Designing a minibinder against a MarR family regulator

The target is a DNA-binding MarR family transcriptional regulator from Actinomycetes.

Target sequence: MASERSAPPPAGRSAAATKTVPPAADVSPFAMGLLLRQAHEQVAEAMDEVLRPFGIERRHLMVLMRLDADGPLSQRDLVVLTRHDKASMVRIVDDLERLGLASREAVVGDRRLRAVTLTDEGRRVFADAHRAATPAADSALQPLTAGEIAQLRGLLRRLTSR

Starting binder: SEREARQRAIANAAKSKEGRELLDEFAKKFGVKVDEDGKLTEEEAEKYLSWLKENHPDAYSMVIYKAEYYLDNQ

Here is the predicted structure of the unmutated complex.
Amino acid sequence: MASERSAPPPAGRSAAATKTVPPAADVSPFAMGLLLRQAHEQVAEAMDEVLRPFGIERRHLMVLMRLDADGPLSQRDLVVLTRHDKASMVRIVDDLERLGLASREAVVGDRRLRAVTLTDEGRRVFADAHRAATPAADSALQPLTAGEIAQLRGLLRRLTSR
Amino acid sequence: SEREARQRAIANAAKSKEGRELLDEFAKKFGVKVDEDGKLTEEEAEKYLSWLKENHPDAYSMVIYKAEYYLDNQ
């Protein structure tokens, strides 16, 4: 009776045989891009939520940020700095003017040159909106620890460095 | 100060490709060395602004507008 062969593992151990192929997104050439887009959308949704009471969106906040940091800018400058197309920038600046947060001001010496400039209200709204949006952006990464967020930020900064 | 505001305006304008090209054109023409930040001496900045006024009046107008804005909002 010495011809016993090894018994196969009990069926309960076949839980390790959950041989699911990773989802196609995880192994495809698009996997990283899809993850980055989803992460972006989560942060964007959280930011837009806190910006709603101010009557602005992330695209407006980005323009206000540039104007706060750099002072008056032409729309051409804003297109370059924010990487929006020209038509989108026209609409963003139109919105900001309608809200009283920025204005297109004629520049002495060139009738065709307009400087987009923060109003006093625009400076106040930017400060408040930026303050509200910063923790919202961070909380959207909530499944990650603070250390993981710092690592991710560093990796993304290197990836996008300028 | 007015000098500081002008320097800031010159440096800020040089952040764009077009602004940097103007600063580099001036630097080459007048034998001026300009660092990555676009910093000029006070004398060089005055010469640059005069040169811009004469040769690139739209760029001059924008730099002066920025300088006045910085001065008013310091």
């Amino acid at each position: 009776m010495a011809s016993e062969r090894s018994a196969p593992p009990p069926a309960g151990r076949s839980a390790a045989a959950t041989k699911t192929v990773p989802p196609a997104a995880d192994v495809s050439p698009f996997a990283m891009g899809l993850l980055l887009r989803q992460a972006h959308e989560q942060v964007a949704e959280a930011m837009d939520e806190v910006l709603r009471p101010f009557g602005i969106e992330r695209r407006h906040l980005m323009v206000l940020m540039r104007l706060d940091a750099d002072g008056p800018l032409s729309q051409r400058d804003l297109v370059v700095l924010t990487r929006h197309d020209k038509a989108s920038m026209v609409r963003i600046v139109d919105d900001l003017e309608r809200l009283g947060l920025a204005s297109r001001e004629a520049v002495v010496g060139d009738r065709r040159l307009r400087a987009v400039t923060l109003t006093d209200e625009g400076r106040r709204v930017f400060a408040d909106a930026h303050r509200a949006a910063t923790p919202a952006a961070d909380s959207a990464l909530q499944p990650l620890t603070a250390g993981e967020i710092a690592q991710l930020r560093g990796l993304l900064r290197r990836l996008t460095s300028r | 100060s007015e000098r500081e505001a002008r320097q800031r305006a010159i440096a800020n304008a040089a952040k764009s490709k077009e602004g940097r090209e103007l600063l580099d054109e001036f630097a080459k023409k007048f034998g001026v060395k300009v660092d990555e930040d676009g910093k000029l001496t006070e004398e060089e900045a005055e010469k640059y602004l005069s040169w811009l006024k004469e040769n690139h009046p739209d760029a001059y107008s924008m730099v002066i507008y920025k300088a006045e804005y910085y001065l008013d909002n310091q």

All structures and outcomes here come from computed predictions, and none reflects a measured affinity.

1. R20K+M62L+Y65W is predicted to impair binding compared with the starting design. In the binder's second helix, Lys20 keeps the positive charge, while in the fourth, Leu62 adds branching and Trp65 a larger ring. Neither design settles convincingly on the target, so there are no dependable contacts to explain the drop.

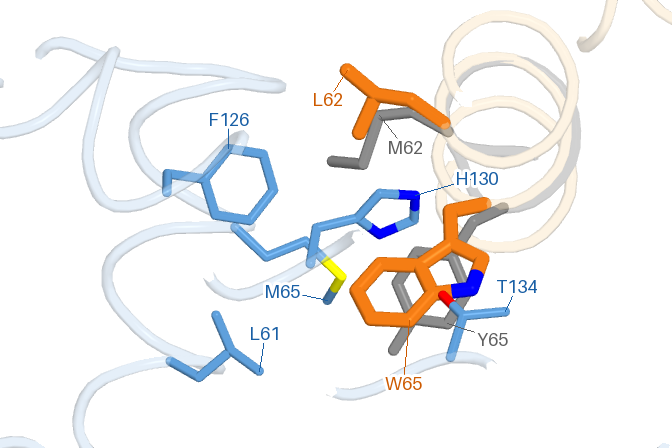
Y65W and M62L near target Leu61, Met65 and Phe126, with the old binder laid onto the new pose, old side chains gray, new ones orange and target residues blue. Each close-up shows one of several predicted models, with close polar atoms joined by dashes; the description keeps to bonds found in a majority of the models.

2. The predicted affinity of R8P+D58M is lower than that of the start. Proline tends to disrupt helices, and position 8 lies in the binder's first, while Met58 removes a negative charge from the fourth. Helix damage is plausible, but with both placements uncertain it remains a guess.

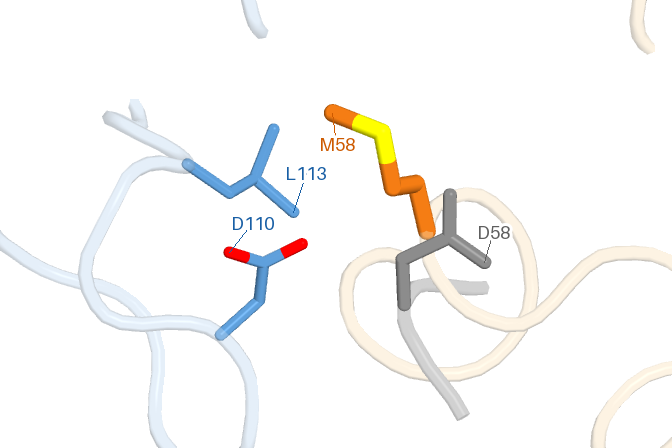
D58M beside target Asp110 and Leu113.

3. Once D58N+M62I+Y65F is introduced, the modelled interaction weakens. These fourth-helix swaps neutralize an acid, replace a flexible side chain with a stiffer, branched one, and remove the tyrosine hydroxyl. There is still no trustworthy binding mode to show which matters.

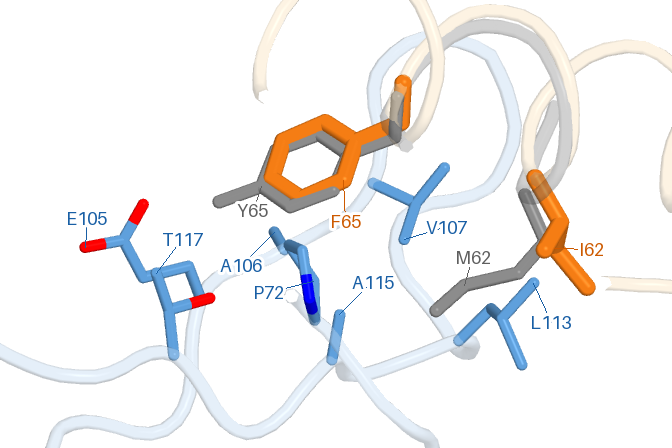
Y65F and M62I with target Pro72, Val107, Ala115 and Thr117.

4. E18A+K66R is predicted to bind less well than the start. The binder loses an acid from its second helix and trades the amine at position 66 for a broader guanidinium group. Its position on the target is unresolved before and after, leaving the cause open.

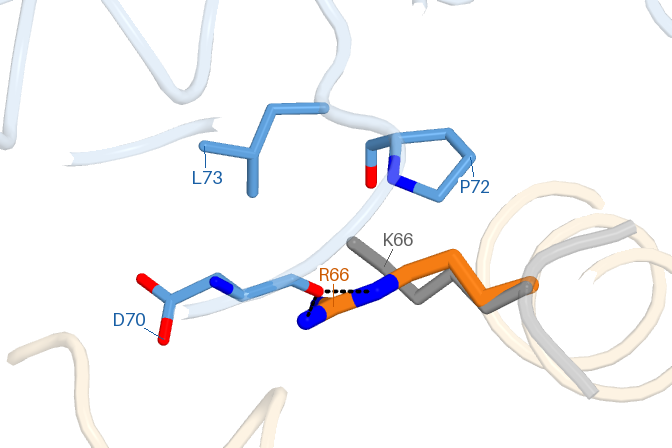
K66R near target Asp70, Pro72 and Leu73.

5. Expected affinity for K66E+Y69R+N73D is reduced. The swaps reverse one charge and add two more along the binder's fourth helix, at the cost of an aromatic ring. That makes this face much more polar, though no reliable complex links the change to particular target residues.

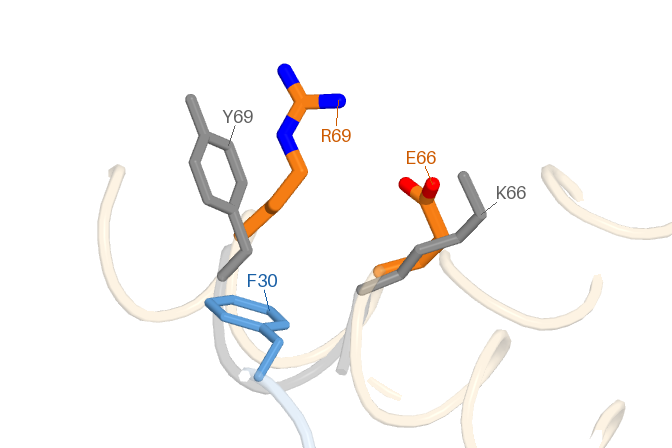
Y69R and K66E near target Phe30, with the old binder laid onto the new pose.

6. With R8K+D24N in place, the predicted interaction stays about the same. Lys8 preserves a positive charge in the binder's first helix, and Asn24 keeps the size of the aspartate in the second. The binder still has no well-defined site, and the start remains the best design so far.

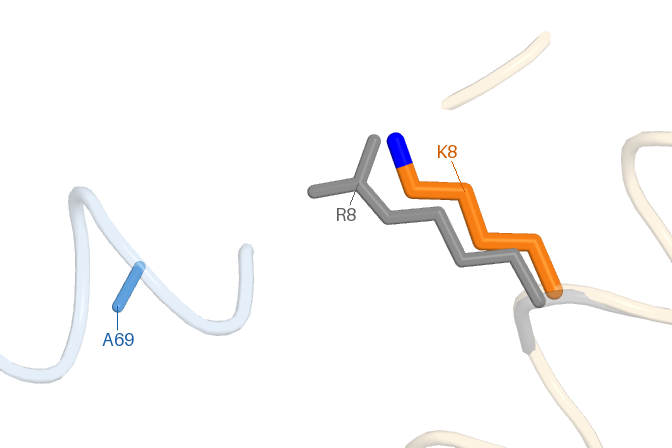
R8K beside target Ala69.

7. S61K+K66M is expected to weaken binding. In effect, a lysine moves along the binder's fourth helix, replacing a small serine and leaving a nonpolar side chain in its old place. The modelled placements are too uncertain to say whether the gain or the loss of lysine hurts.

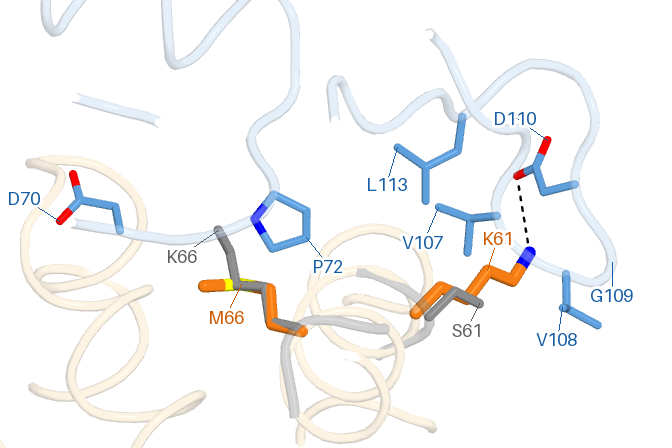
S61K and K66M with target Asp70, Pro72, Val107 and Asp110.

8. Predicted affinity for M62A+Y65L+Y69A falls below that of the start. All three swaps shrink side chains on one face of the binder's fourth helix, removing two aromatic rings. Having less hydrophobic surface to bury could explain this, but there are no firm contacts to check it against.

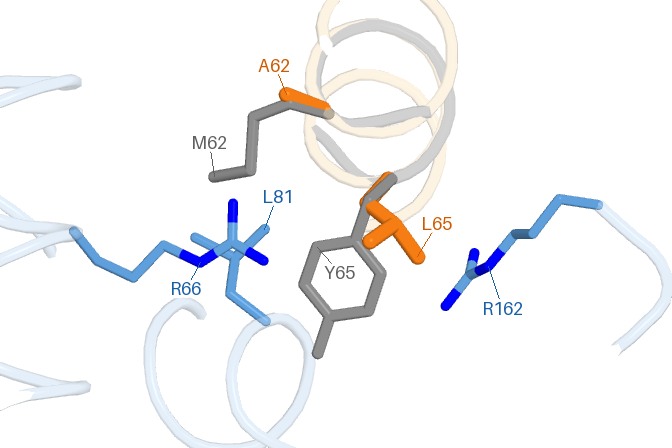
Y65L and M62A near target Arg66, Leu81 and Arg162, with the old binder laid onto the new pose.

9. Once S16A+D58H+N73Y is introduced, the computed interaction is essentially unchanged. The binder loses a hydroxyl in the loop after its first helix and gains a ring near each end of its fourth. These rings do not give it a definite binding mode, and none of the swaps is kept.

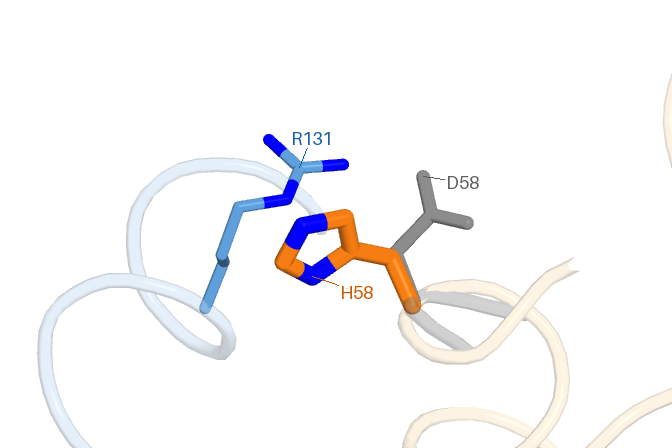
D58H near target Arg131, with the old binder laid onto the new pose.

10. M62F+Y69W is predicted to improve binding. Where Met62 and Tyr69 had no dependable partners, the binder now adopts a credible position. Its Phe62 lies against target Pro72, Leu73, Ser74, Val107 and Ala115, a largely nonpolar patch formed by two loops and a strand. Two helical turns along, its Trp69 covers target Gly71, Pro72 and Thr117. Broad, rigid rings suit such small side chains and exposed backbone, so they plausibly anchor the helix, although their separate shares are unknown. This becomes the best design so far.

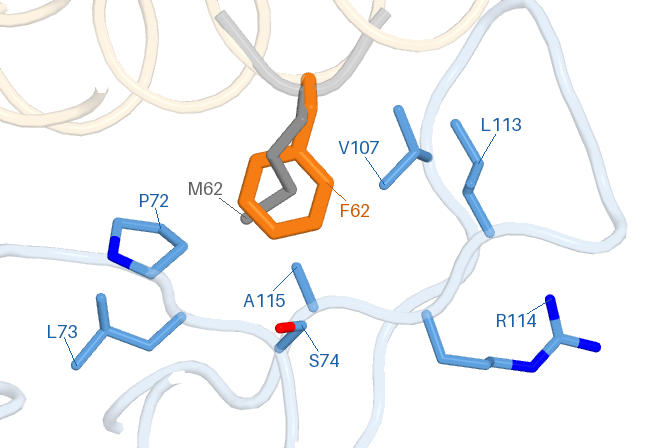
M62F with target Pro72, Leu73, Ser74, Val107 and Ala115.

11. Predicted affinity for S16H+D58I is far below that of variant 10. Before the swaps, binder Ser16 only grazes target Asp77, and binder Asp58 rests against target Leu113. Afterwards the complex is no longer reliably placed. Isoleucine might seem a natural partner for leucine, but that target loop also carries charged residues, and histidine may be too bulky at position 16. Either swap could be responsible.

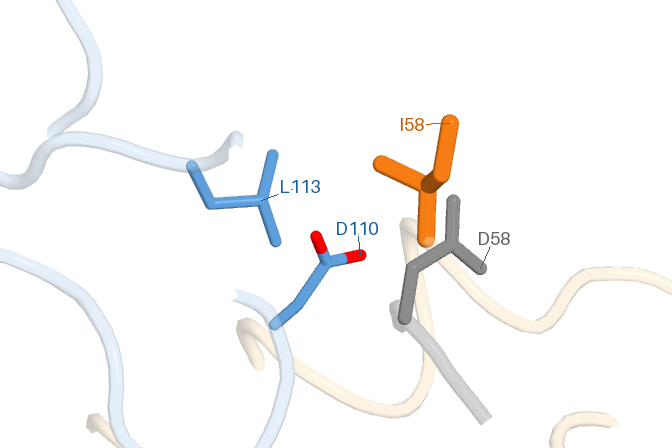
D58I beside target Asp110 and Leu113.

12. Once S16R+E18Q+S61M is introduced, the modelled interaction weakens sharply and the binding mode becomes uncertain. In variant 10, binder Glu18 forms a salt bridge with target Arg76, which neutral glutamine cannot reproduce. The two serines make only glancing contact, Ser16 with target Asp77 and Ser61 with target Val107, Val108, Gly109 and Leu113. Both give way to long side chains, so crowding is as plausible a cause as the missing charge.

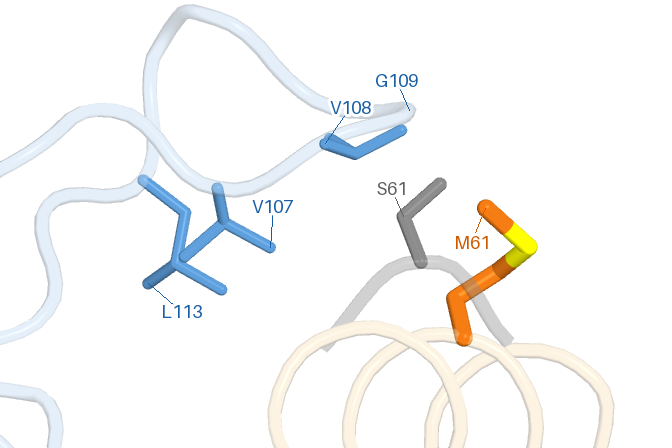
S61M with target Val107, Val108, Gly109 and Leu113.

13. R8Y+S61T+F62W is expected to impair binding severely. Binder Arg8 had just brushed target Ala69, and binder Ser61 was similarly peripheral, whereas Phe62 filled the patch between target Pro72 and Val107. The variant has no convincing placement. I suspect tryptophan is too large for that patch, though the other swaps, including a branched threonine within a helix, could contribute.

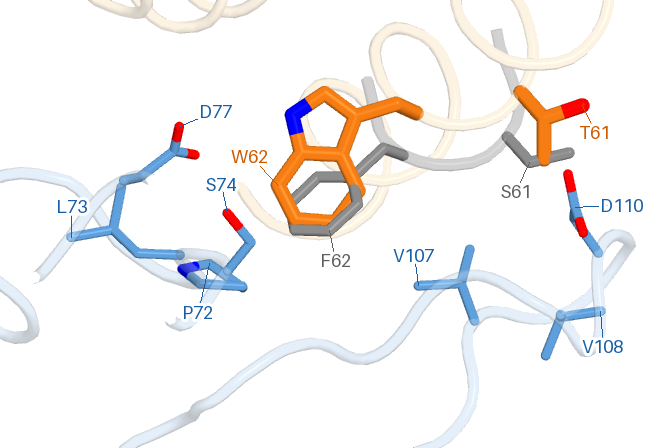
F62W and S61T with target Pro72, Leu73, Ser74 and Val107.

14. Expected affinity for E4I+Y65F+N73R is lower than for variant 10. Binder position 4 has no consistent partner either way. Like Tyr65, Phe65 lies against target Pro72 and Val107 and reaches Ala115, but it can only touch Thr117, where the tyrosine made a hydrogen bond. Binder Asn73 had hydrogen bonded to target Arg123, while Arg73 keeps the packing and brings a like charge close. Binder Trp69 also loses contact with target Thr117. The missing hydrogen bonds and uncompensated repulsion offer a reasonable explanation.

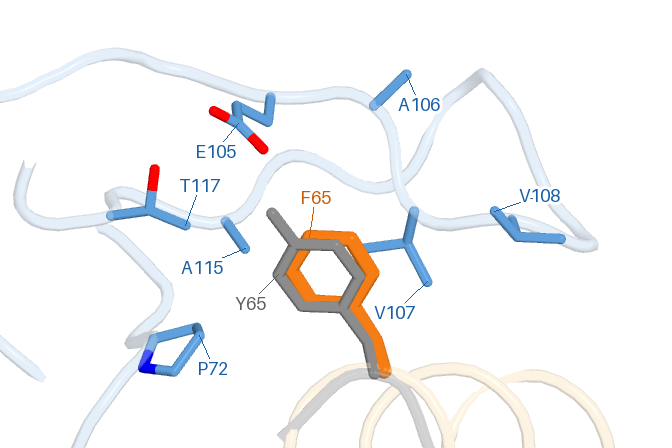
Y65F with target Pro72, Val107, Ala115 and Thr117.

15. With D58S+S61H+N73K added to variant 10, the predicted interaction strengthens greatly. Binder Asp58 had leaned on target Leu113, whereas Ser58 hydrogen bonds to target Asp110 and takes a negative charge away from that acid. His61 turns the serine's light touch on the same loop into real packing against target Gly109. Lys73 gives up the asparagine's hydrogen bond to target Arg123, still packs against it, and gains a salt bridge with target Asp120. Arg73 in variant 14 made no such bridge, so reaching the acid may matter more than charge alone. All three swaps carry forward together in the best design so far.

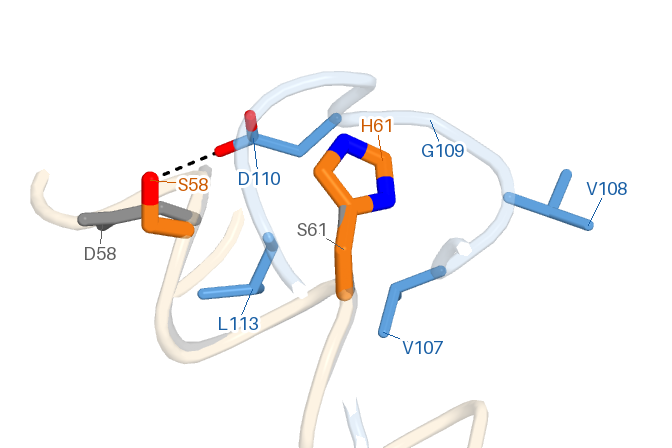
S61H and D58S with target Gly109, Asp110 and Leu113.

16. K66G+K73V is predicted to bind far less well than variant 15. Binder Lys66 had donated hydrogen bonds to the backbone of target Asp70 and Pro72, and binder Lys73 had paired with target Asp120. Neither replacement has a side chain capable of this, and glycine also tends to loosen a helix. The binder loses its defined position, consistent with at least one of these lysines being important.

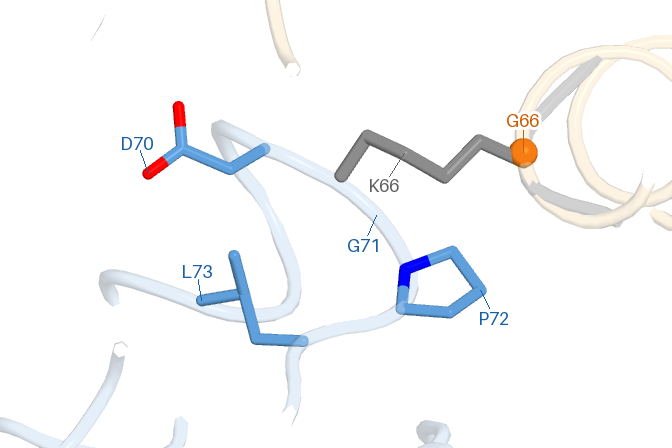
K66G with target Asp70, Gly71 and Pro72, with the variant laid onto the earlier design's pose.

17. Predicted affinity for F62L+K66E+Y70E drops steeply relative to variant 15, and no reliable complex remains. Leucine offers less surface than binder Phe62, whose patch by now includes target Leu113. Glu66 cannot donate the lysine's hydrogen bonds to backbone carbonyls. Binder Tyr70 had packed against target Asp70 and hydrogen bonded to its backbone, so Glu70 would put another acid beside it. Lost packing and charge repulsion are both likely, but cannot be separated here.

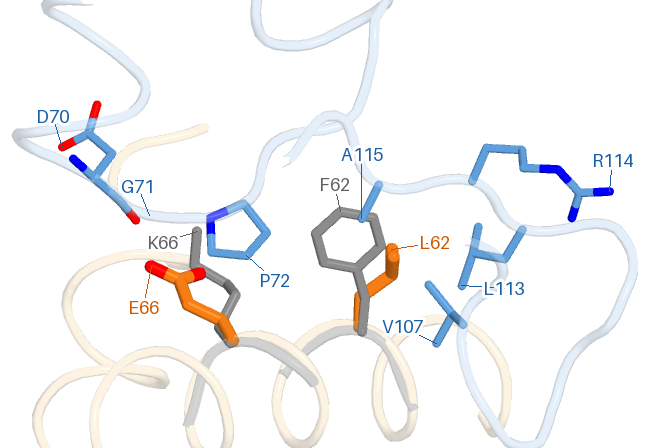
F62L and K66E with target Asp70, Pro72, Val107 and Ala115, with the variant laid onto the earlier design's pose.

18. Once N12T+K15H+Y70W is introduced into variant 15, the modelled interaction strengthens. All three positions meet target Asp70, at the end of a helix. Binder Thr12 packs against it as Asn12 did, with the hydrogen bond now going to its backbone. His15 replaces the lysine's salt bridge with a hydrogen bond and packing. Trp70 gives up the tyrosine's backbone hydrogen bond but spreads across target Ala69, Asp70 and Gly71. Binder Ser16 also settles against target Asp77, and binder Lys66 against target Pro72. A snugger fit seems to outweigh the polar contacts given up, and the swaps are kept as a set.

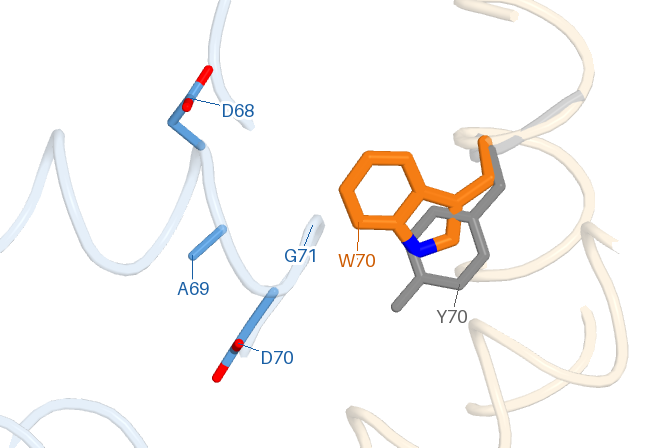
Y70W with target Asp68, Ala69, Asp70 and Gly71.

Variant 18 is the best design overall, combining the swaps of variants 10, 15 and 18. Its interface is confidently modelled, and it is predicted to bind far better than the start.

Final binder: SEREARQRAIATAAHSKEGRELLDEFAKKFGVKVDEDGKLTEEEAEKYLSWLKENHPSAYHFVIYKAEWWLDKQ

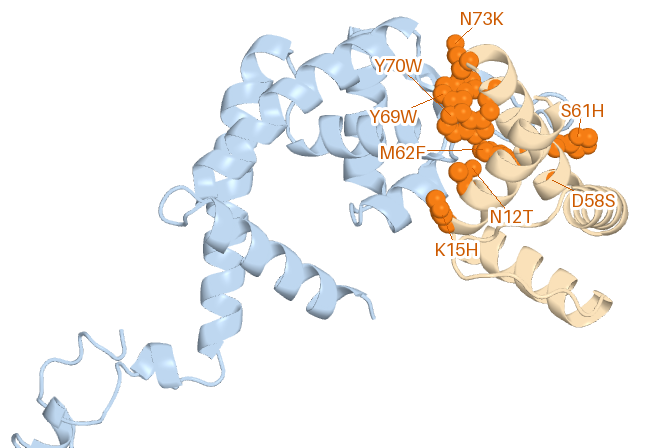
The whole final complex, with the target pale blue, the binder pale orange and side chains that differ from the start as orange spheres.

For this target, the predictions favor an aromatic face on the binder's fourth helix, laid over target Pro72 and its surroundings. That means phenylalanine at 62 for the patch toward target Val107 and Ala115, tyrosine at 65 with its hydroxyl on target Thr117, and tryptophans at 69 and 70 around target Gly71.

Around this core, the models favor well-placed polar groups. Binder Lys66 donates hydrogen bonds to the target backbone, while Thr12 and His15 hold target Asp70. Binder Ser58 hydrogen bonds to target Asp110 and Arg112, with His61 packed against the same loop. Salt bridges join binder Glu18 to target Arg76 and binder Lys73 to target Asp120, although each binder residue also sits near a like charge on the target, Asp77 and Arg123 respectively.

The predictions argue against smaller aliphatic residues or tryptophan at 62, replacing Tyr65 or Lys66, acids facing target Asp70, bulky residues at 16, nonpolar ones at 58, and neutralizing Glu18. Every variant changes several positions at once, so these preferences are inferences from combinations.